A surface of leucines, prolines, valines and methionines, broken up by acidic side chains and exposed backbone, poses a mixed chemical problem. A binder has to cover nonpolar groups while compensating any polar group that it cuts off from water. The site here, much of it in loops, belongs to a RING-type E3 ubiquitin transferase from Rhododendron.

The target sequence, which may be one domain of the protein: MCANDNTEEAADPEPEIELVVAPVGAGPAVEVGLNPNVIDLFPLLPFMIDGPVGFGGSECQICLEQFVDGENVRILPTCRHIFHDHCIKTWLASRTECAVCRHEYLGWEAEMVPPDAP

The starting design, a helical minibinder of 81 residues: SLEEEAEELAEEFGSLSLEELGERFVELMARHSGPRHREFWRAMFDHAKKFWKGMSERQAERHFRMALRMAMDIVLAARAQ

All structures and binding effects described here are computed rather than measured. Each mutant is made from the running best and compared with it. Residues belong to the binder unless marked as the target's.

The first mutant is H63→F, in helix 4, where the histidine rests against target M112. Compared with the starting design, it produces tighter predicted binding. The phenylalanine lies against target L41 and V113 instead, while H47 gains a hydrogen bond to the backbone of target L41 and loses contact with target L44. A nonpolar ring probably suits the space between these aliphatic side chains better than a polar imidazole does. H63→F is carried forward.

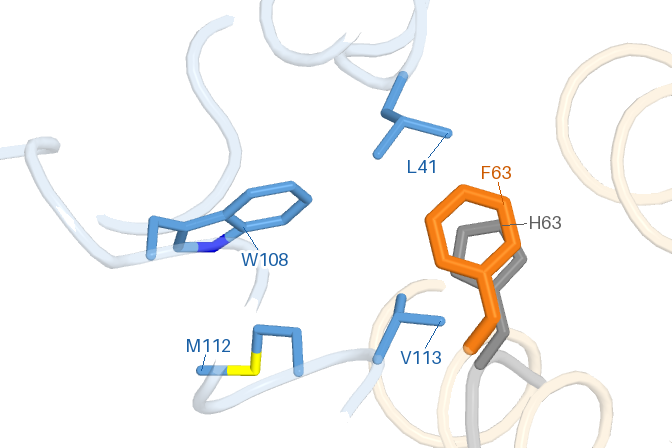
H63→F, with the old side chain in gray, the new one in orange, and target L41, W108, M112 and V113 in blue. Only one of the repeated predictions is pictured each time, with dashes for its possible hydrogen bonds; the text follows the consensus of the predictions, so the two can differ.

In helix 3, H37→Y replaces a histidine that hydrogen-bonds to the backbone of target D50 and lies along target G51 and P52. This mutant is predicted to bind more loosely. Tyrosine keeps those interactions and also reaches target M48, so the contacts do not explain the loss. Touching more of the target is no guarantee of a better design, and H37 stays.

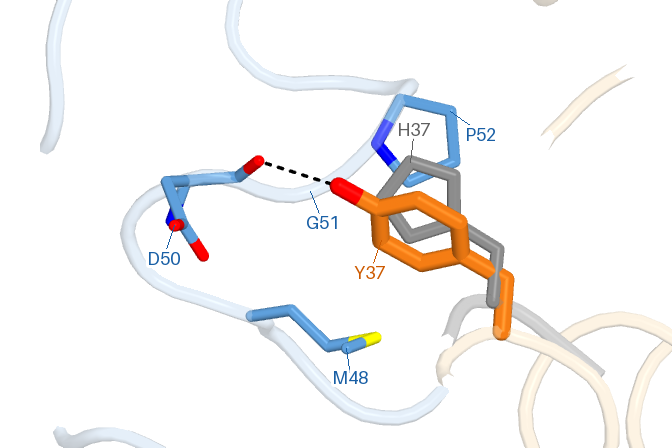
H37→Y beside target M48, D50, G51 and P52.

H32→E + H37→Y pairs the same change beside target D50 with one in helix 2, where H32 has no lasting contact with the target. According to the model, the pair likely diminishes binding. Y37 again adds target M48, and E32 stays out of the interface. The glutamate does not rescue the tyrosine in this background, and neither is kept.

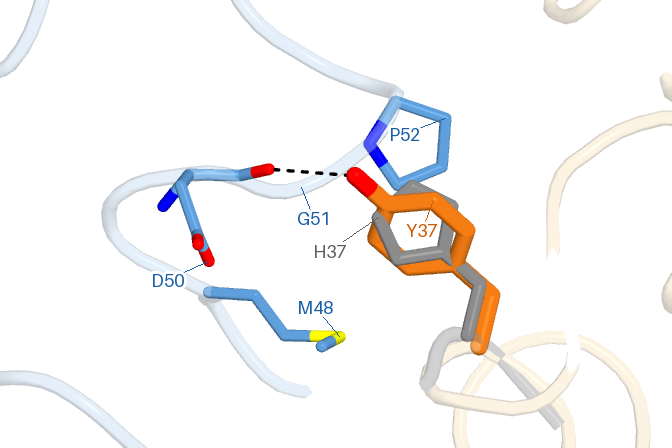
The H37→Y substitution of this pair, with target M48, D50, G51 and P52.

E39→P + A67→I alters positions in helices 3 and 4, neither in steady contact with the target. With both made, binding is expected to be better. P39 now grazes target P46, and I67 grazes target P43. Isoleucine may fill spare room at the interface, and proline may restrict the backbone early in helix 3, but neither is tested alone. Both join the running best.

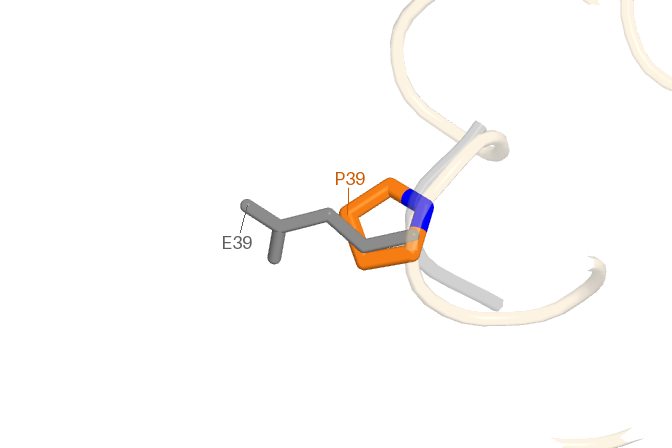
E39→P, with no target residue near enough to be drawn.

Next comes R36→K + H37→Y + M55→F. R36 brushes target M48 and D50, H37 holds the backbone of target D50, and the loop residue M55 just reaches target L41. The modelled interaction loses strength against the running best. K36 keeps the light contacts, Y37 adds target M48, and F55 settles against target V113. Q59 and R62 gain hydrogen bonds to the backbone of target P114 and E111, respectively. Given its earlier results, the tyrosine is a plausible cause, though it is not isolated here. The set is dropped.

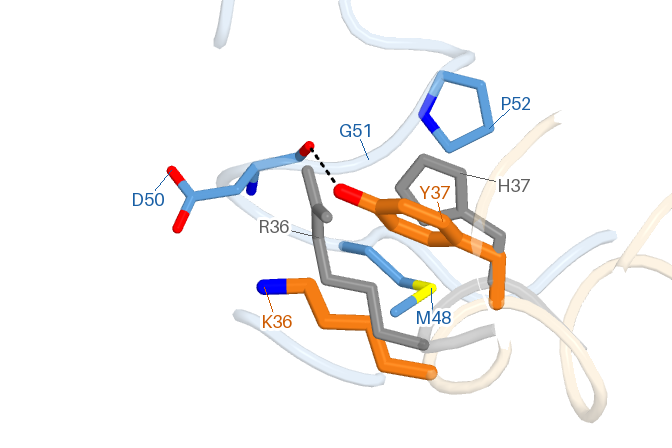
H37→Y and R36→K near target M48, D50, G51 and P52.

H47→W changes a helix 3 histidine that hydrogen-bonds to the backbone of target D40, L41 and F42 and sits against target F42 and P43. Predicted affinity worsens sharply. Tryptophan lies along target L41 through L44 but makes none of those hydrogen bonds. Covering backbone polar groups without giving them a partner is costly, which probably outweighs any benefit of the larger ring. H47 is retained.

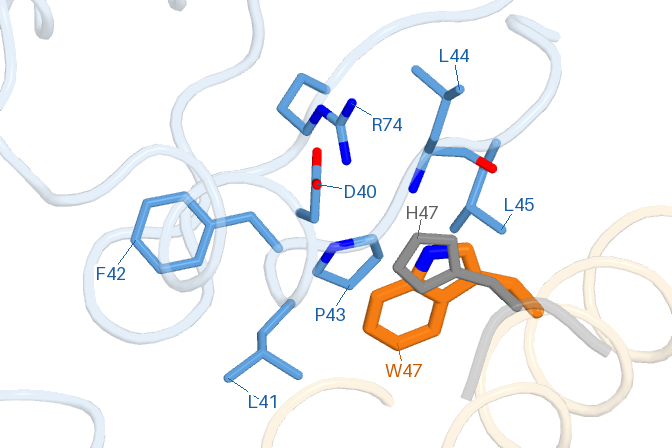
H47→W among target D40, L41, F42, P43, L44, L45 and R74.

One helical turn along, F51→L replaces a ring that rests on target D40 and L41. Compared with the running best, it produces looser predicted binding. Leucine still meets target L41 but no longer D40. Nonpolar character alone seems insufficient here, with the reach or flat face of the ring also mattering, and F51 stays.

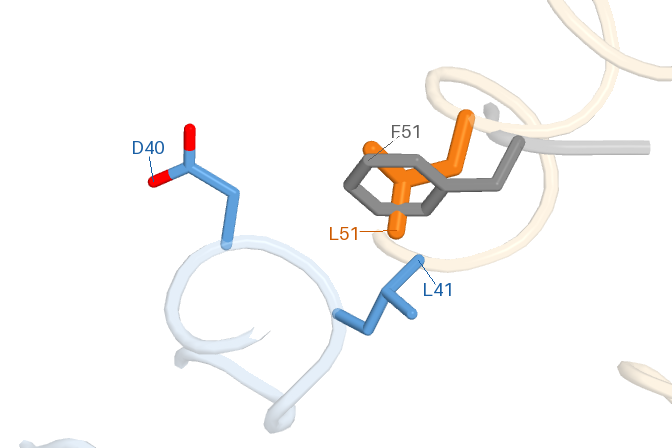
F51→L next to target D40 and L41.

In M55→F + M66→A + A78→M, the loop methionine lightly touches target L41, while in helix 4, M66 lies against target W108 and M112 and A78 skims target P52. This mutant is predicted to bind more tightly. F55 meets target V113, and M78 makes fuller contact with target P52. A66 keeps target M112 but gives up W108, and F40 loses target M48. New nonpolar packing at both ends of the site may outweigh those losses, though no single substitution can be credited. All three are carried forward, including M55→F, which was earlier discarded with different companions.

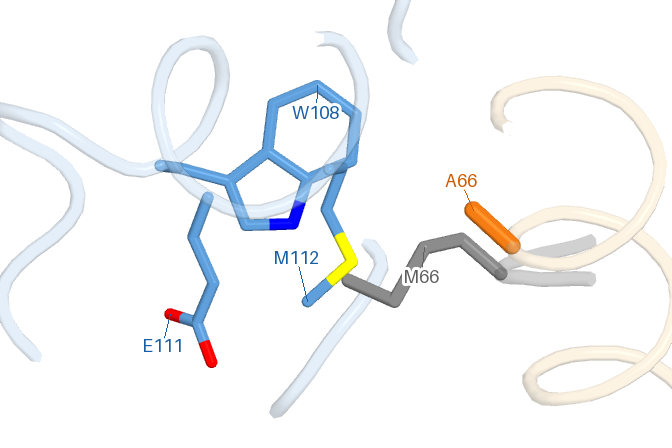
M66→A with target W108, E111 and M112.

R36→K + F51→N changes an arginine at the edge of target M48 and the ring covering target D40 and L41. The model suggests that this diminishes binding. K36 lightly touches target M48 and D50, N51 keeps target L41 and hydrogen-bonds to the backbone of D40, and I74 loses target R80. The new hydrogen bond may not repay the loss of aromatic surface. The running best is unchanged.

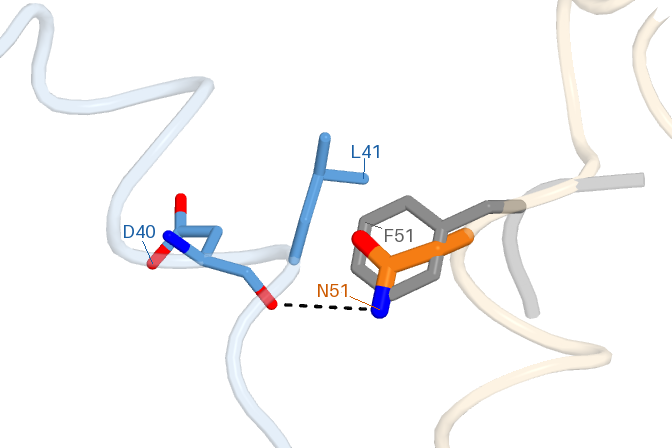
F51→N beside target D40 and L41.

A6→I + E8→R + R36→K combines two helix 1 positions away from the interface with the arginine that skirts target M48. With these made, predicted binding is comparable. I6 and R8 find no steady partner on the target, and K36 only brushes target M48 and D50. The interface probably changes too little to matter, and none is adopted.

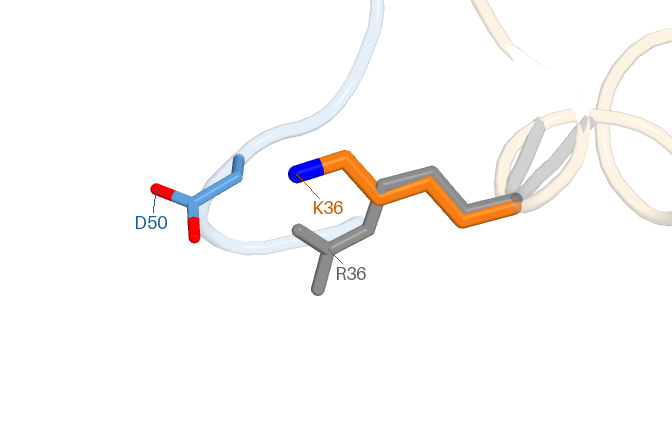
R36→K near target D50.

H32→E + H37→Y now returns on the updated running best, where H32 is still clear of the target and H37 still meets target D50, G51 and P52. The modelled interaction keeps about the strength of the running best. Y37 adds target M48 as before, while W41 loses target P52 and H47 stops packing against target L41. These contacts do not explain why the earlier penalty disappears, but the result suggests that an effect can depend on the surrounding sequence. The pair is not kept.

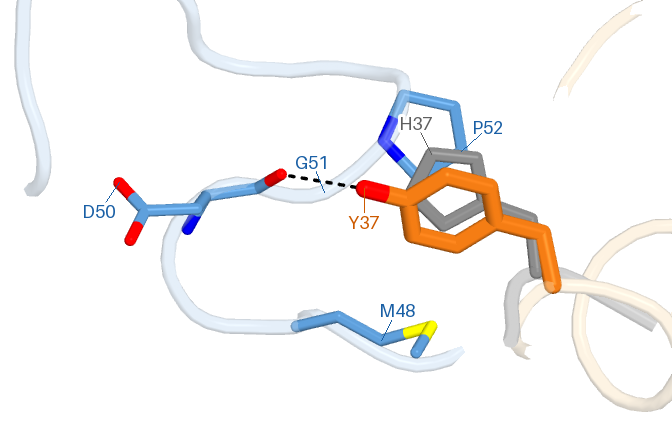
H37→Y in the updated binder, with target M48, D50, G51 and P52.

E8→R + H37→Y + F51→N alters a residue outside the interface, the histidine at target D50 and the ring on target D40 and L41. Predicted affinity is roughly maintained. R8 remains out of contact, Y37 adds target M48, and N51 bonds to the backbone of target D40. H47 loses its hydrogen bonds to target L41 and F42 but meets target L44, F55 gains target L41, and W41 loses target P52. The new packing may offset the losses, although the contacts give no clear answer. The running best stands.

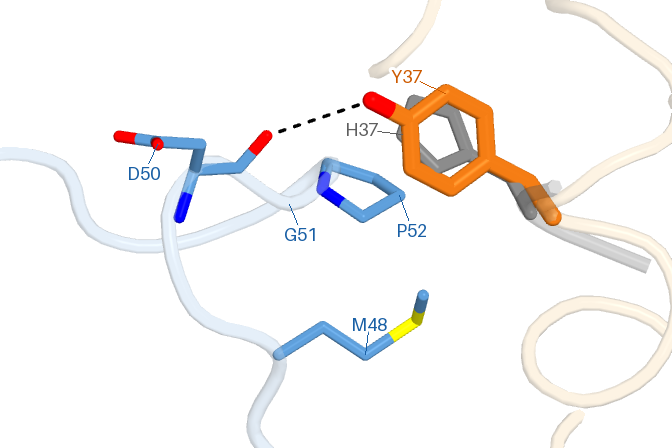
H37→Y from this triple mutant, alongside target M48, D50, G51 and P52.

F51→N alone isolates the replacement of the ring over target D40 and L41. Against the running best, it produces looser computed binding. Here the asparagine touches only target L41, without the hydrogen bond seen in the combinations. That bond appears unreliable, and, as with leucine, the smaller side chain probably covers this patch less well. F51 remains.

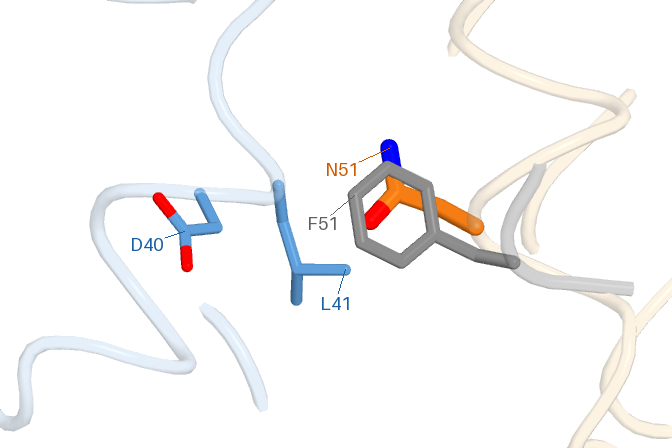
F51→N as a single substitution, with target D40 and L41.

A6→I alone changes a helix 1 alanine that makes no stable target contact. The mutant is predicted to bind much like the running best. Isoleucine also stays clear of the target, and although I74 loses target R80, that contact seems to matter little in this case. The substitution is left out.

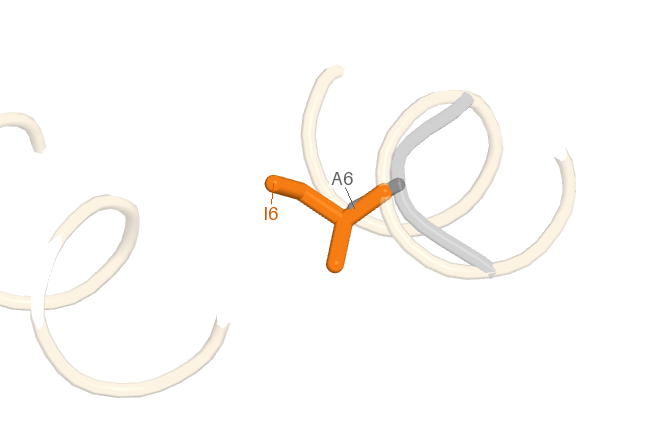
A6→I, with no target residue close enough to show.

Also in helix 1, G14→P replaces a glycine that lies outside the interface. By the model's account, this likely diminishes binding. Proline makes no target contact either, yet H47 loses its packing against target L41. Proline lacks the backbone NH used in helical hydrogen bonding, so it may disturb the fold that supports the interface. G14 is retained.

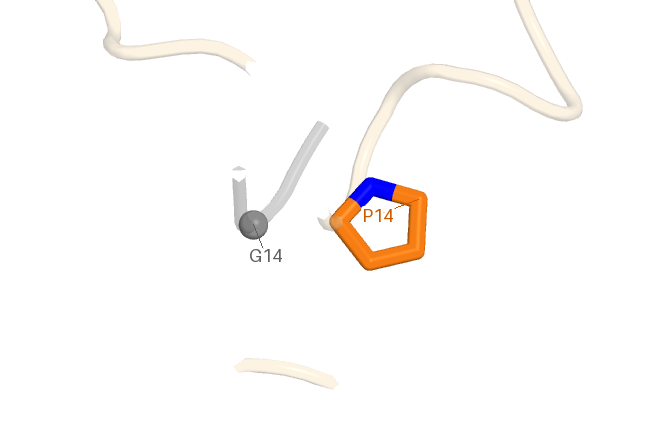
G14→P, with no target residue within drawing range.

F51→Y + F55→M + F63→H adds a hydroxyl to the ring on target D40 and L41 and restores two starting residues, where F55 touches target V113 and F63 touches target L41 and V113. With all three made, binding is expected to be far poorer. The model cannot place this binder reliably, so no new contacts can be read. The phenylalanines plausibly act as one nonpolar cluster, but their shares in the loss cannot be separated. All three stay.

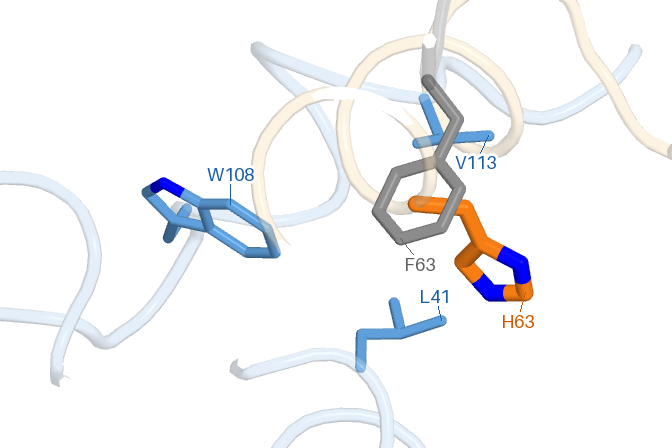
F63→H with target L41, W108 and V113, the mutant overlaid on the earlier design's pose.

F40→R + H47→T + M70→S spans helices 3 and 4. F40 lies against target L45, P52 and V53, H47 bonds to the backbone of target D40 through F42, and M70 contacts target P43, I75 and P77. The modelled interaction loses a great deal of strength, and no trustworthy arrangement of the complex emerges. Putting a charge on a nonpolar patch while shortening two central side chains probably removes both packing and hydrogen bonds. The mutant is discarded.

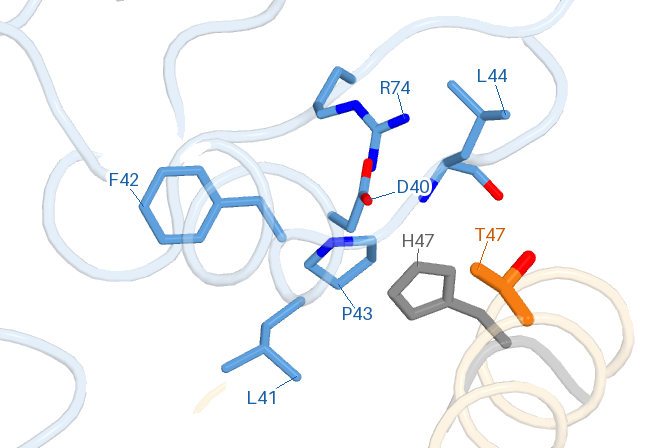
H47→T with target D40 through L44 and R74, the mutant superimposed on the earlier design's pose.

In A43→L + Q59→F, the helix 3 alanine sits against target P46, and the helix 4 glutamine touches target V113 and hydrogen-bonds to the backbone of target P114. Predicted affinity worsens greatly. L43 still meets target P46, but F59 loses the hydrogen bond and shifts to target E111 and M112. F55 gains target L41, while H37 loses its hold on target D50 and G51. The added bulk at either position may push the binder out of register, and neither substitution is kept.

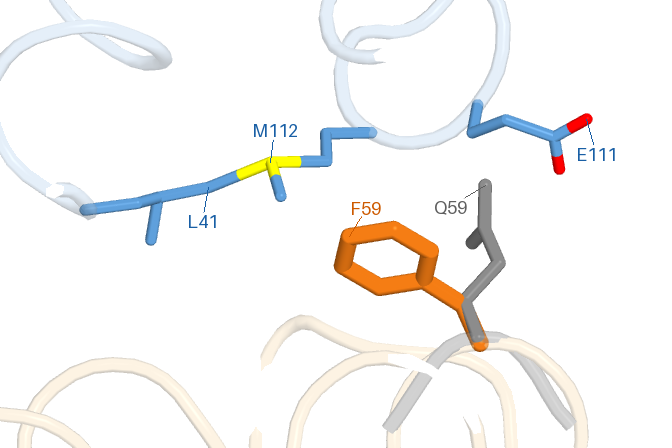
Q59→F with target L41, E111 and M112, the previous binder overlaid on the new pose.

The best design overall carries E39→P + M55→F + H63→F + M66→A + A67→I + A78→M. It is predicted to bind far better than the starting design, and its interface is modelled with confidence.

Its sequence: SLEEEAEELAEEFGSLSLEELGERFVELMARHSGPRHRPFWRAMFDHAKKFWKGFSERQAERFFRAILRMAMDIVLAMRAQ

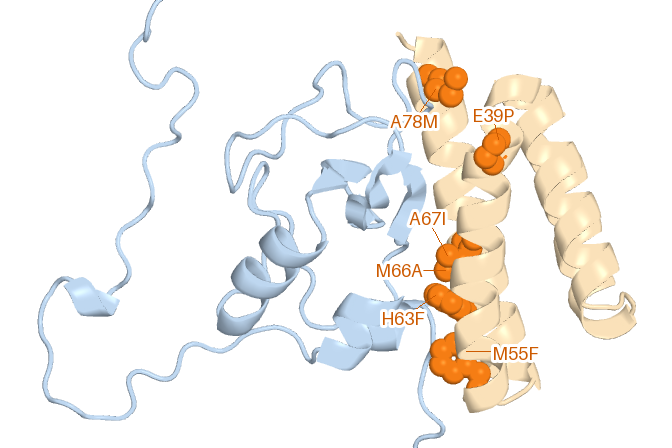
The final complex, with the target in pale blue, the binder in pale orange and the side chains that differ from the start as orange spheres.

The predictions favor broad nonpolar coverage of this target, anchored by polar side chains that reach its backbone. Phenylalanines at binder positions 51, 55 and 63 cover target L41 and V113, with single substitutions supporting 51 and 63. F40, W41, M44, I74 and M78 cover the patch formed by target L45, P52 and V53, and M70 lies against target P43, I75 and P77, although these roles rest mainly on modelled contacts. P39, F55, A66, I67 and M78 are supported only as members of groups.

Among the polar anchors, the clearest preference is for histidine at 47, bonded to the backbone of target D40 through F42. H37 and Q59 play similar parts at target D50 and P114, and tyrosine at 37 never improves a design. The predictions argue against trading the hydrogen bonds of H47 for bulk, shrinking F51, enlarging positions 43 and 59 together, making the nonpolar clusters more polar, or placing proline at position 14 in the supporting helix.